The target is phosphopantetheine adenylyltransferase.

Target sequence: MPTKIAVYPGSFDPITYGHLDIIDRALRIFDQVIVAVARNSAKSALFTTDERVDMIQRVLADNVRARVDTFDGLLIDYVLSQKATVIIRGLRAISDFEYEFQIAQMNRSISQDVETLFMMTSVPYGYLSSSIVKEVSSLNGPIDGLVPPLVRQALRDKFAGPDR

Starting antibody Fv, with heavy and light chains each numbered sequentially: VH: QVQLQQSGPRLVRPSQTLSLTCAISGDSSSKAFYLWSWIRQSPSRGLEWLGRTFFQNSLLDDYAVSVKSRITVNPDTSRNQFTLQLNSVTPEDTALYYCARAYIFEYEYTIIFDYWGQGTLVTVSS VL: QSALTQPASVSGSPGQSITISCTGTSSDVGDYYYVSWYQQHPDKAPKVLLYEDSVRPSGVSSRFSGSKSGNTASLTISGLQAEDQADYHCSSLVDGGNVVFGGGTKLTVL

In silico complex, binder last:
Amino acid sequence: MPTKIAVYPGSFDPITYGHLDIIDRALRIFDQVIVAVARNSAKSALFTTDERVDMIQRVLADNVRARVDTFDGLLIDYVLSQKATVIIRGLRAISDFEYEFQIAQMNRSISQDVETLFMMTSVPYGYLSSSIVKEVSSLNGPIDGLVPPLVRQALRDKFAGPDR
Amino acid sequence: QVQLQQSGPRLVRPSQTLSLTCAISGDSSSKAFYLWSWIRQSPSRGLEWLGRTFFQNSLLDDYAVSVKSRITVNPDTSRNQFTLQLNSVTPEDTALYYCARAYIFEYEYTIIFDYWGQGTLVTVSS
Amino acid sequence: QSALTQPASVSGSPGQSITISCTGTSSDVGDYYYVSWYQQHPDKAPKVLLYEDSVRPSGVSSRFSGSKSGNTASLTISGLQAEDQADYHCSSLVDGGNVVFGGGTKLTVL
């Protein structure tokens, strides 16, 4: 059987338990999961690309079947370069499925050998996003159930320092 | 460098169909997804996105709710152009019509219009 | 139907900074969608000025900057120059994949 490799793309600014839920469930289906951080458009991100990669590497350190990588350009070109056959996108209860469907069909127009798999988040994480985590953290709100401890500390450090 | 050249009538009577053509020239090869779009501009409404076509898959064509029942955007890959048809026009459809290329950021939930045609002022009047 | 709300006009003197607002709802500007800004000189088509709330394309002056808070995006132009006199439009995706524009803001440089 060929190795089943899936690519899970996103900004991961930062990675959350919602993302980890998707990764864990994908590893029950696929032999390897690549967590692919989009390199471009970093100016609107709270964390730099290097910071996001570092957090993901540390969160996934004990999982030999998951790895983090970065890419720029078209996602489908990256997927083909890694000999992956699936793109994973997480759907939350309020995700814009129509936009995601359009992107999936555009990728399929380039390669019919790569499928997009939509995975619904587990109920506890149905409304969890990096944006909500950043907003709650910026207001000194509790985030313990939303992100791993190392990510919580990174968020605390970002919002405790002076905003230049 | 991409250029968009518009053509079509500048006067259309009420209840008729407005038809415009946008011809695409220049280097269109790219590592990005493009949607070919129509946008109009009037003093009362400003810029208004009307709809788009994706040459490789018509399932990705979409239209603004305000015009969805009357509009079609059609690709013509053999001539490297696309058209707007807006049926049953009224004087409220009088506007400066632009074609534009929409560049899509796959995972960022953003679309920008990076190349525009020269504009066609269409008057709908008896 | 509902356009993004921009002030109809704004003015400033050369060298000043001005800010143009673009206010939407929690289902467009306040959601995960990014805002783009376009500059339009008279009798010309719009030209992209900023995307992803604050990212400048190559060739756009660093005098143009953007930010977003809640349901409001802002374009700031520092060091106003005569050639900045133009119309400015914001845009966002809305639920369902449609694009919505603001009503436009006419900037006058005094």

All structures here are predicted, and each effect comes from comparing computed interfaces rather than from measurement.

## Heavy L60Y

Q: Heavy Leu60, in CDR-H2, rests against target Gln102, Gln105 and Met106. What does L60Y do?

A: Predicted affinity falls sharply, and the starting design remains the template. The mutant cannot be placed reliably on the target, so its contacts are unknown. Tyrosine may be too bulky for this spot on the helix.

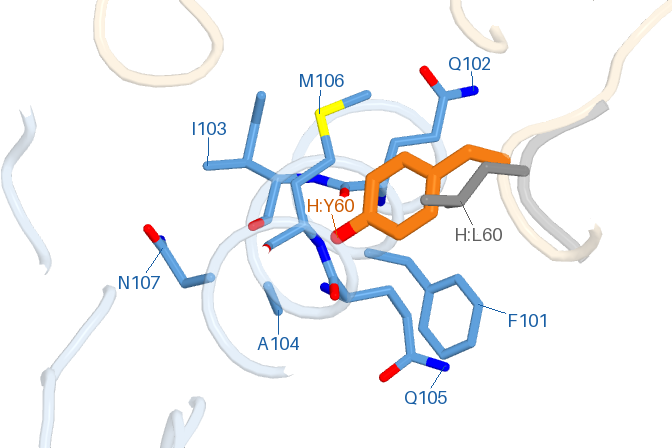
Heavy L60Y, overlaid on the earlier pose near target Gln102, Gln105 and Met106, with the old side chain gray, the new one orange and the target blue. Dashes in these pictures mark polar contacts in a single prediction; a bond that most other predictions lack is treated as absent in the text.

## Heavy E106L

Q: Heavy Glu106, in CDR-H3, hydrogen-bonds to target Asn107 and the Leu75 backbone, and lies against Ile103. How does E106L fare?

A: The calculation strongly disfavors it. No dependable pose emerges, but leucine's side chain cannot form hydrogen bonds, which suggests that this site needs a polar group.

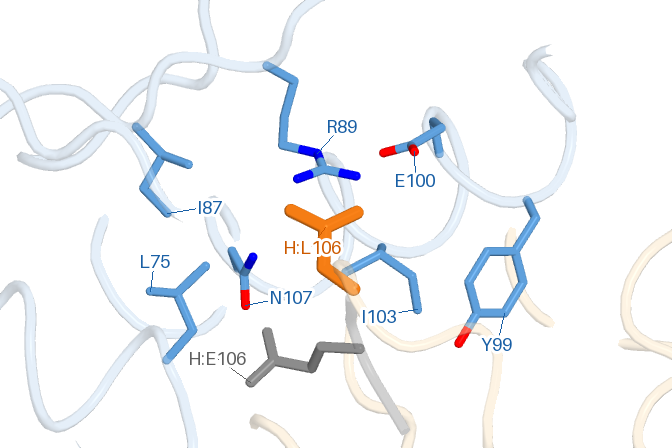
Heavy E106L with target Leu75, Ile103 and Asn107.

## Heavy E106Q and light G97M

Q: Heavy E106Q keeps that same position polar but removes its charge. Light G97M replaces a CDR-L3 glycine that only grazes target Glu98 and Gln102. What happens when they are combined?

A: The mutant outperforms the template in silico and takes its place. Light Met97 lies against target Tyr99, Gln102, Ile103 and Met106, and its backbone hydrogen-bonds to Gln102. Heavy Gln106 makes only faint contacts, while heavy Asn57 gains a hydrogen bond to target Ser109. Methionine covering hydrophobic helix surface is a plausible reason, though neither substitution is tested alone.

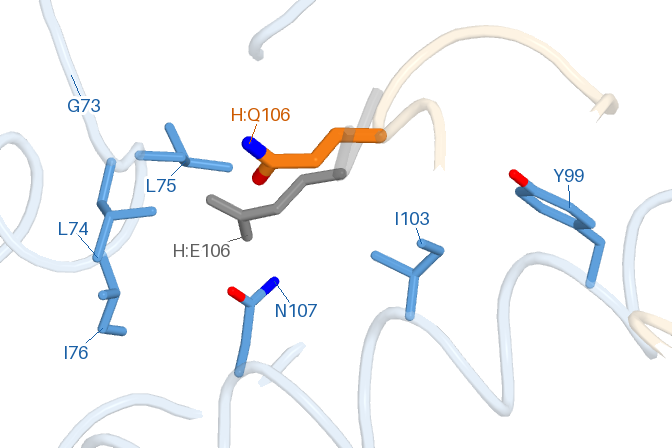
Heavy E106Q with target Gly73, Leu74, Leu75 and Asn107.

## Heavy E108Q

Q: Heavy Glu108, in CDR-H3, hydrogen-bonds to target Ser11 and, through its own backbone, to target Tyr99. Does E108Q matter?

A: Predicted affinity is about the same, and the template stays. Heavy Gln108 holds no steady contact, and light Gly96 loses a backbone bond to target Glu98. Light Asp95 also no longer sits close to that like-charged glutamate, so losses and relief may cancel.

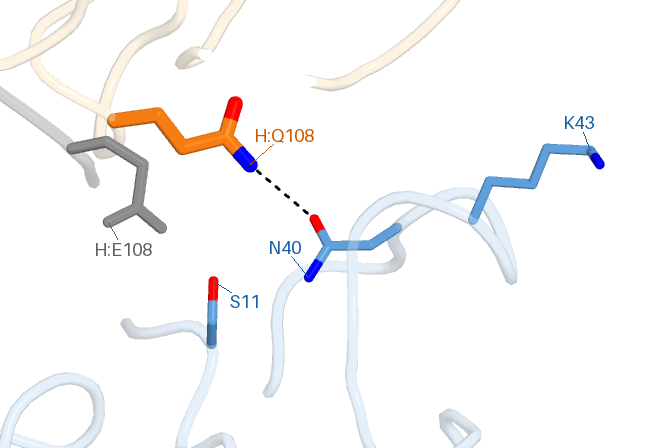
Heavy E108Q with target Ser11, Asn40 and Lys43.

## Heavy Y107L

Q: Heavy Tyr107, in CDR-H3, sits against target Pro9, Ala38 and Phe71. What follows from Y107L?

A: It is expected to help, and the mutant becomes the template. The leucine settles against target Pro9 and Gly10, where a compact hydrophobic side chain may fit better than a ring. Target Glu98 again loses both its bond to light Gly96 and its closeness to light Asp95.

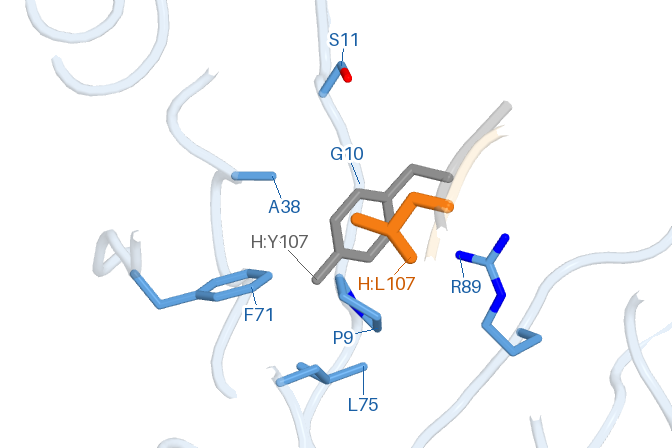
Heavy Y107L with target Pro9, Gly10, Ala38 and Phe71.

## Light E52Y

Q: Light Glu52, in CDR-L2, just brushes target Lys43. What is the effect of E52Y?

A: The calculation has no real preference, so the template is kept. The tyrosine merely skims target Ser44, suggesting that this position is too peripheral to contribute much.

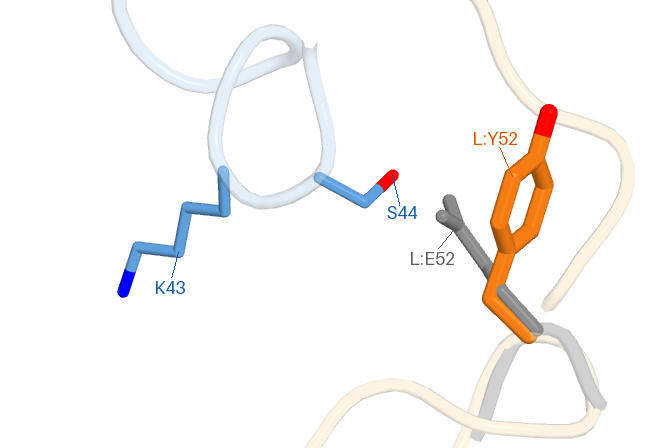
Light E52Y with target Lys43 and Ser44.

## Heavy L107S and light L93F

Q: Heavy Leu107 contacts target Pro9 and Gly10, and light Leu93, in CDR-L3, leans on target Tyr99. How do heavy L107S and light L93F do together?

A: They underperform in silico by a wide margin. Light Phe93 still meets target Tyr99, but heavy Ser107 makes only glancing contacts, and heavy Gln106 loses the hold it has in the template on target Gly73, Leu74 and Leu75. Serine may be too small to anchor the loop, although the phenylalanine could share the blame.

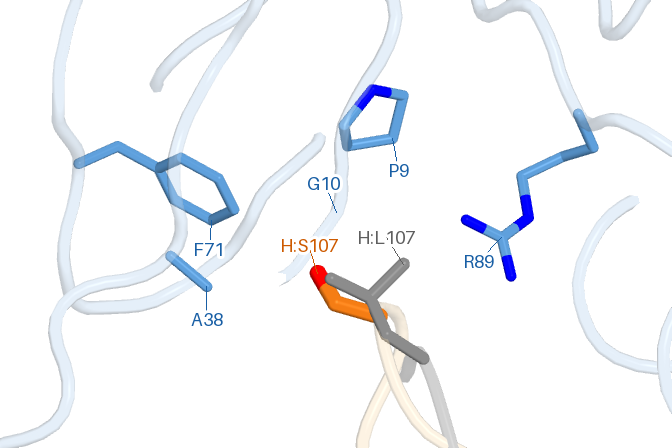
Heavy L107S with target Pro9, Gly10, Ala38 and Phe71.

## Heavy R52L and I111P

Q: In the template, heavy Arg52 of CDR-H2 lightly touches target Gln102, and heavy Ile111 of CDR-H3 grazes target Tyr99. What do R52L and I111P bring?

A: The pair is expected to hurt badly, and no trustworthy pose results. Such faint contacts do not explain the loss. Either residue might support the shape of its loop.

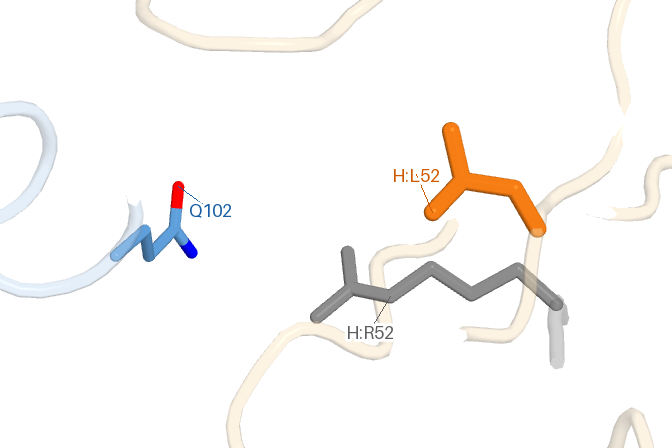
Heavy R52L with target Gln102.

## Light V55M and G96R

Q: Light Val55, in CDR-L2, rests on target Lys43, while light Gly96, in CDR-L3, skims target Asp96, Glu98, Tyr99 and Gln102. What comes of V55M and G96R?

A: Predicted affinity falls. Neither longer side chain finds firm contact, and light Met97 loses its backbone bond to target Gln102 and its packing against Met106. Replacing the flexible glycine may displace its neighbor, but the two effects cannot be separated.

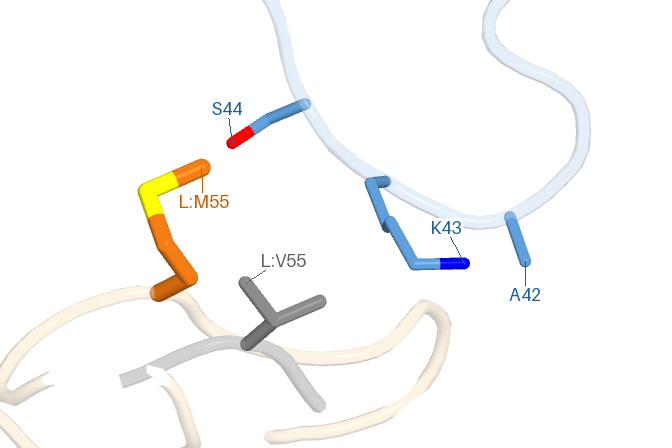
Light V55M with target Ala42, Lys43 and Ser44.

## Heavy L59E and Y109P

Q: Heavy Leu59, in CDR-H2, has no stable contact. Heavy Tyr109, in CDR-H3, touches target Ser95, Asp96, Tyr99 and Glu100, hydrogen-bonding to the last. How do L59E and Y109P fare?

A: The calculation favors this mutant, which becomes the template. Heavy Glu59 has no stable contact either, and heavy Pro109 keeps only target Tyr99. The backbone of heavy Leu107 now bonds to target Arg89, and heavy Lys31 meets target Gly73, though CDR-H1 loses some other packing. Proline may fix CDR-H3 in a useful shape, but the glutamate could also contribute.

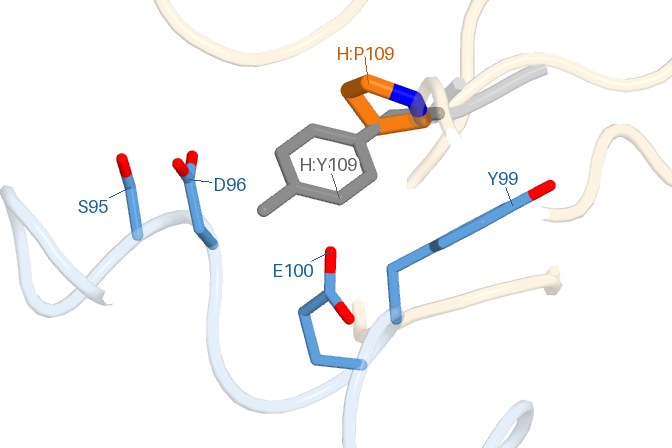
Heavy Y109P with target Ser95, Asp96, Tyr99 and Glu100.

## Light D95K and M97L

Q: In CDR-L3, light Asp95 brushes target Glu98 and Gln102, and light Met97 covers target Tyr99, Gln102, Ile103 and Met106. What do D95K and M97L do?

A: This mutant underperforms in silico. Light Lys95 reaches the oppositely charged target Glu98, but light Leu97 keeps only target Tyr99 and Gln102. The loss of methionine's reach may outweigh any benefit from the charge.

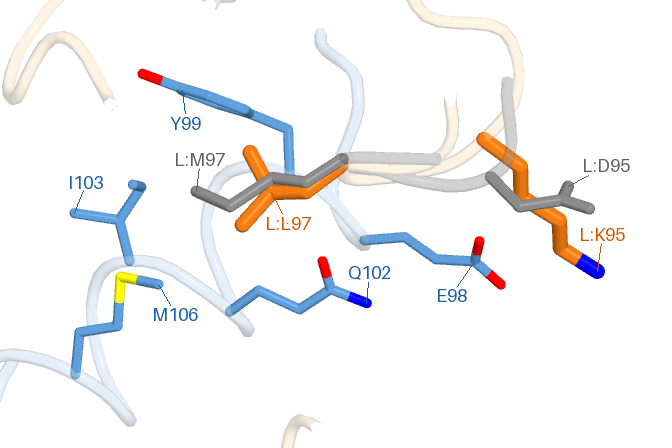
Light M97L and D95K with target Glu98, Tyr99, Ile103 and Met106.

## Heavy E108Q beside proline

Q: Heavy Glu108 now makes just its backbone bond to target Tyr99. How does E108Q behave in this setting?

A: It performs on a par with the template in silico and is not kept. The glutamine retains that bond and adds one to target Ser11, while light Met97 loses its bond to target Gln102. Both tests suggest that charge matters little here.

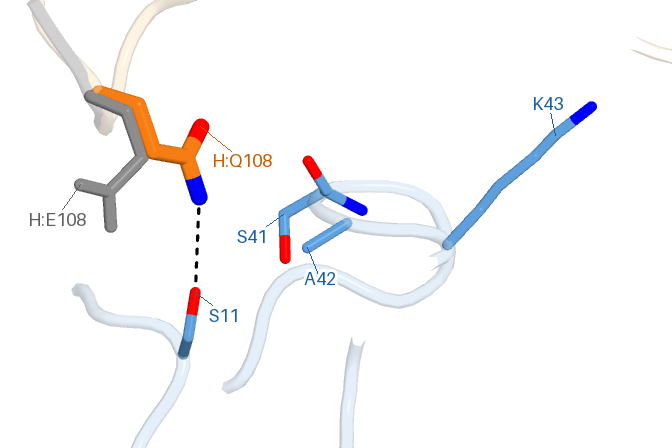
Heavy E108Q with target Ser11, Ser41 and Lys43.

## Heavy I104V and light D95N

Q: Heavy Ile104, in CDR-H3, presses on target Met106, and light Asp95 grazes target Glu98 and Gln102. What happens with heavy I104V plus light D95N?

A: Predicted affinity hardly moves, and the template stands. Both new residues keep the old contacts, probably because they resemble their predecessors in shape.

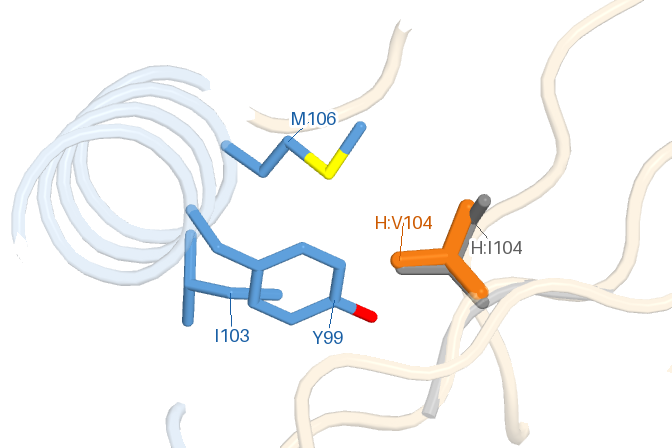
Heavy I104V with target Tyr99, Ile103 and Met106.

## Heavy I104V alone

Q: What if heavy Ile104, against target Met106, receives I104V by itself?

A: It is expected neither to help nor to hurt, so isoleucine stays. Valine still reaches target Met106, and heavy Ile111 gains contact with target Tyr99. The extra carbon appears dispensable.

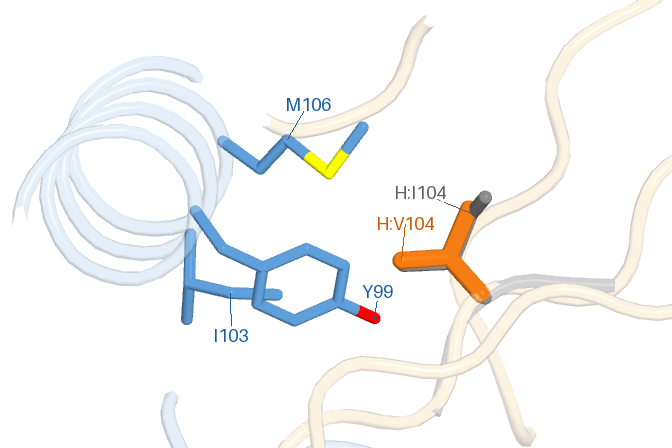
Heavy I104V near target Tyr99, Ile103 and Met106.

## Heavy F54I and L60S

Q: In CDR-H2, heavy Phe54 and Leu60 both lie against target Met106, and the leucine also meets target Gln102 and Gln105. What is the result of F54I with L60S?

A: The pair is disfavored by the calculation. Both smaller side chains scarcely reach the helix, and heavy Phe33 loses target Asn107 and Ile110. New light-chain hydrogen bonds to target Ser95 apparently cannot offset the thinner packing.

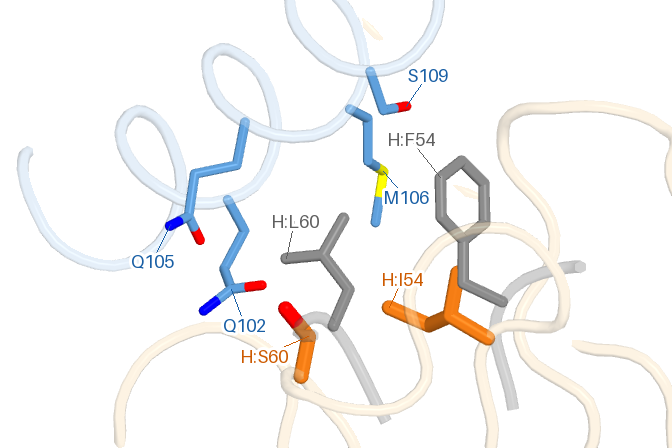
Heavy L60S and F54I with target Gln102, Gln105 and Met106.

## Heavy Q106S and light Y51N

Q: Heavy Gln106 hydrogen-bonds to the backbone of target Gly73 and Leu75 and rests on Leu74. Light Tyr51, in the framework, brushes target Lys43. How do heavy Q106S and light Y51N fare?

A: Predicted affinity falls, leaving the template in place. Heavy Ser106 only grazes target Arg89 and Ile103, and light Asn51 has no stable contact. Serine is probably too short to reach the target backbone, though the framework substitution may also matter.

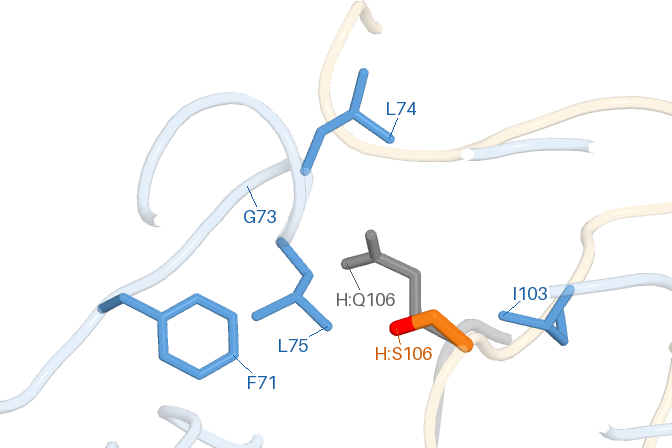
Heavy Q106S with target Gly73, Leu74 and Leu75.

## What the predictions favor

The best design carries heavy L59E, E106Q, Y107L and Y109P with light G97M, and it far outperforms the start in silico.

Its sequence: VH: QVQLQQSGPRLVRPSQTLSLTCAISGDSSSKAFYLWSWIRQSPSRGLEWLGRTFFQNSELDDYAVSVKSRITVNPDTSRNQFTLQLNSVTPEDTALYYCARAYIFQLEPTIIFDYWGQGTLVTVSS VL: QSALTQPASVSGSPGQSITISCTGTSSDVGDYYYVSWYQQHPDKAPKVLLYEDSVRPSGVSSRFSGSKSGNTASLTISGLQAEDQADYHCSSLVDGMNVVFGGGTKLTVL

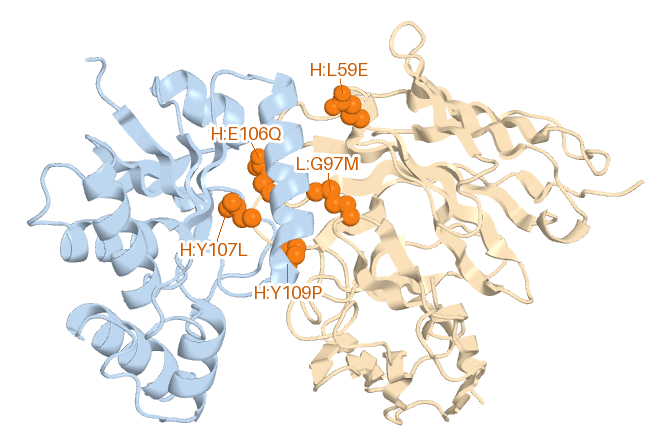
The final complex, with the target pale blue, the binder pale orange and side chains that differ from the start as orange spheres.

The predictions favor hydrophobic cover along the target helix from Tyr99 to Ile110. Heavy Phe33, Leu35, Phe54, Leu60 and Ile104 surround target Met106, heavy Pro109 and light Leu93 meet target Tyr99, and the long, flexible light Met97 spans both. Hydrogen bonds join the CDR-H3 backbone to target Tyr99 and Arg89, and heavy Arg52 to target Gln102. Beside the helix, the preference is for a long polar side chain at heavy 106 and a compact hydrophobic one at heavy 107.

Valine at heavy 104, glutamine at heavy 108 and tyrosine at light 52 appear tolerated. The calculations argue most directly against tyrosine at heavy 60 and leucine at heavy 106. Less certainly, since the evidence comes from paired substitutions, they discourage serine at heavy 60, 106 or 107, shortening light Met97, enlarging light Gly96, and combining heavy R52L with I111P.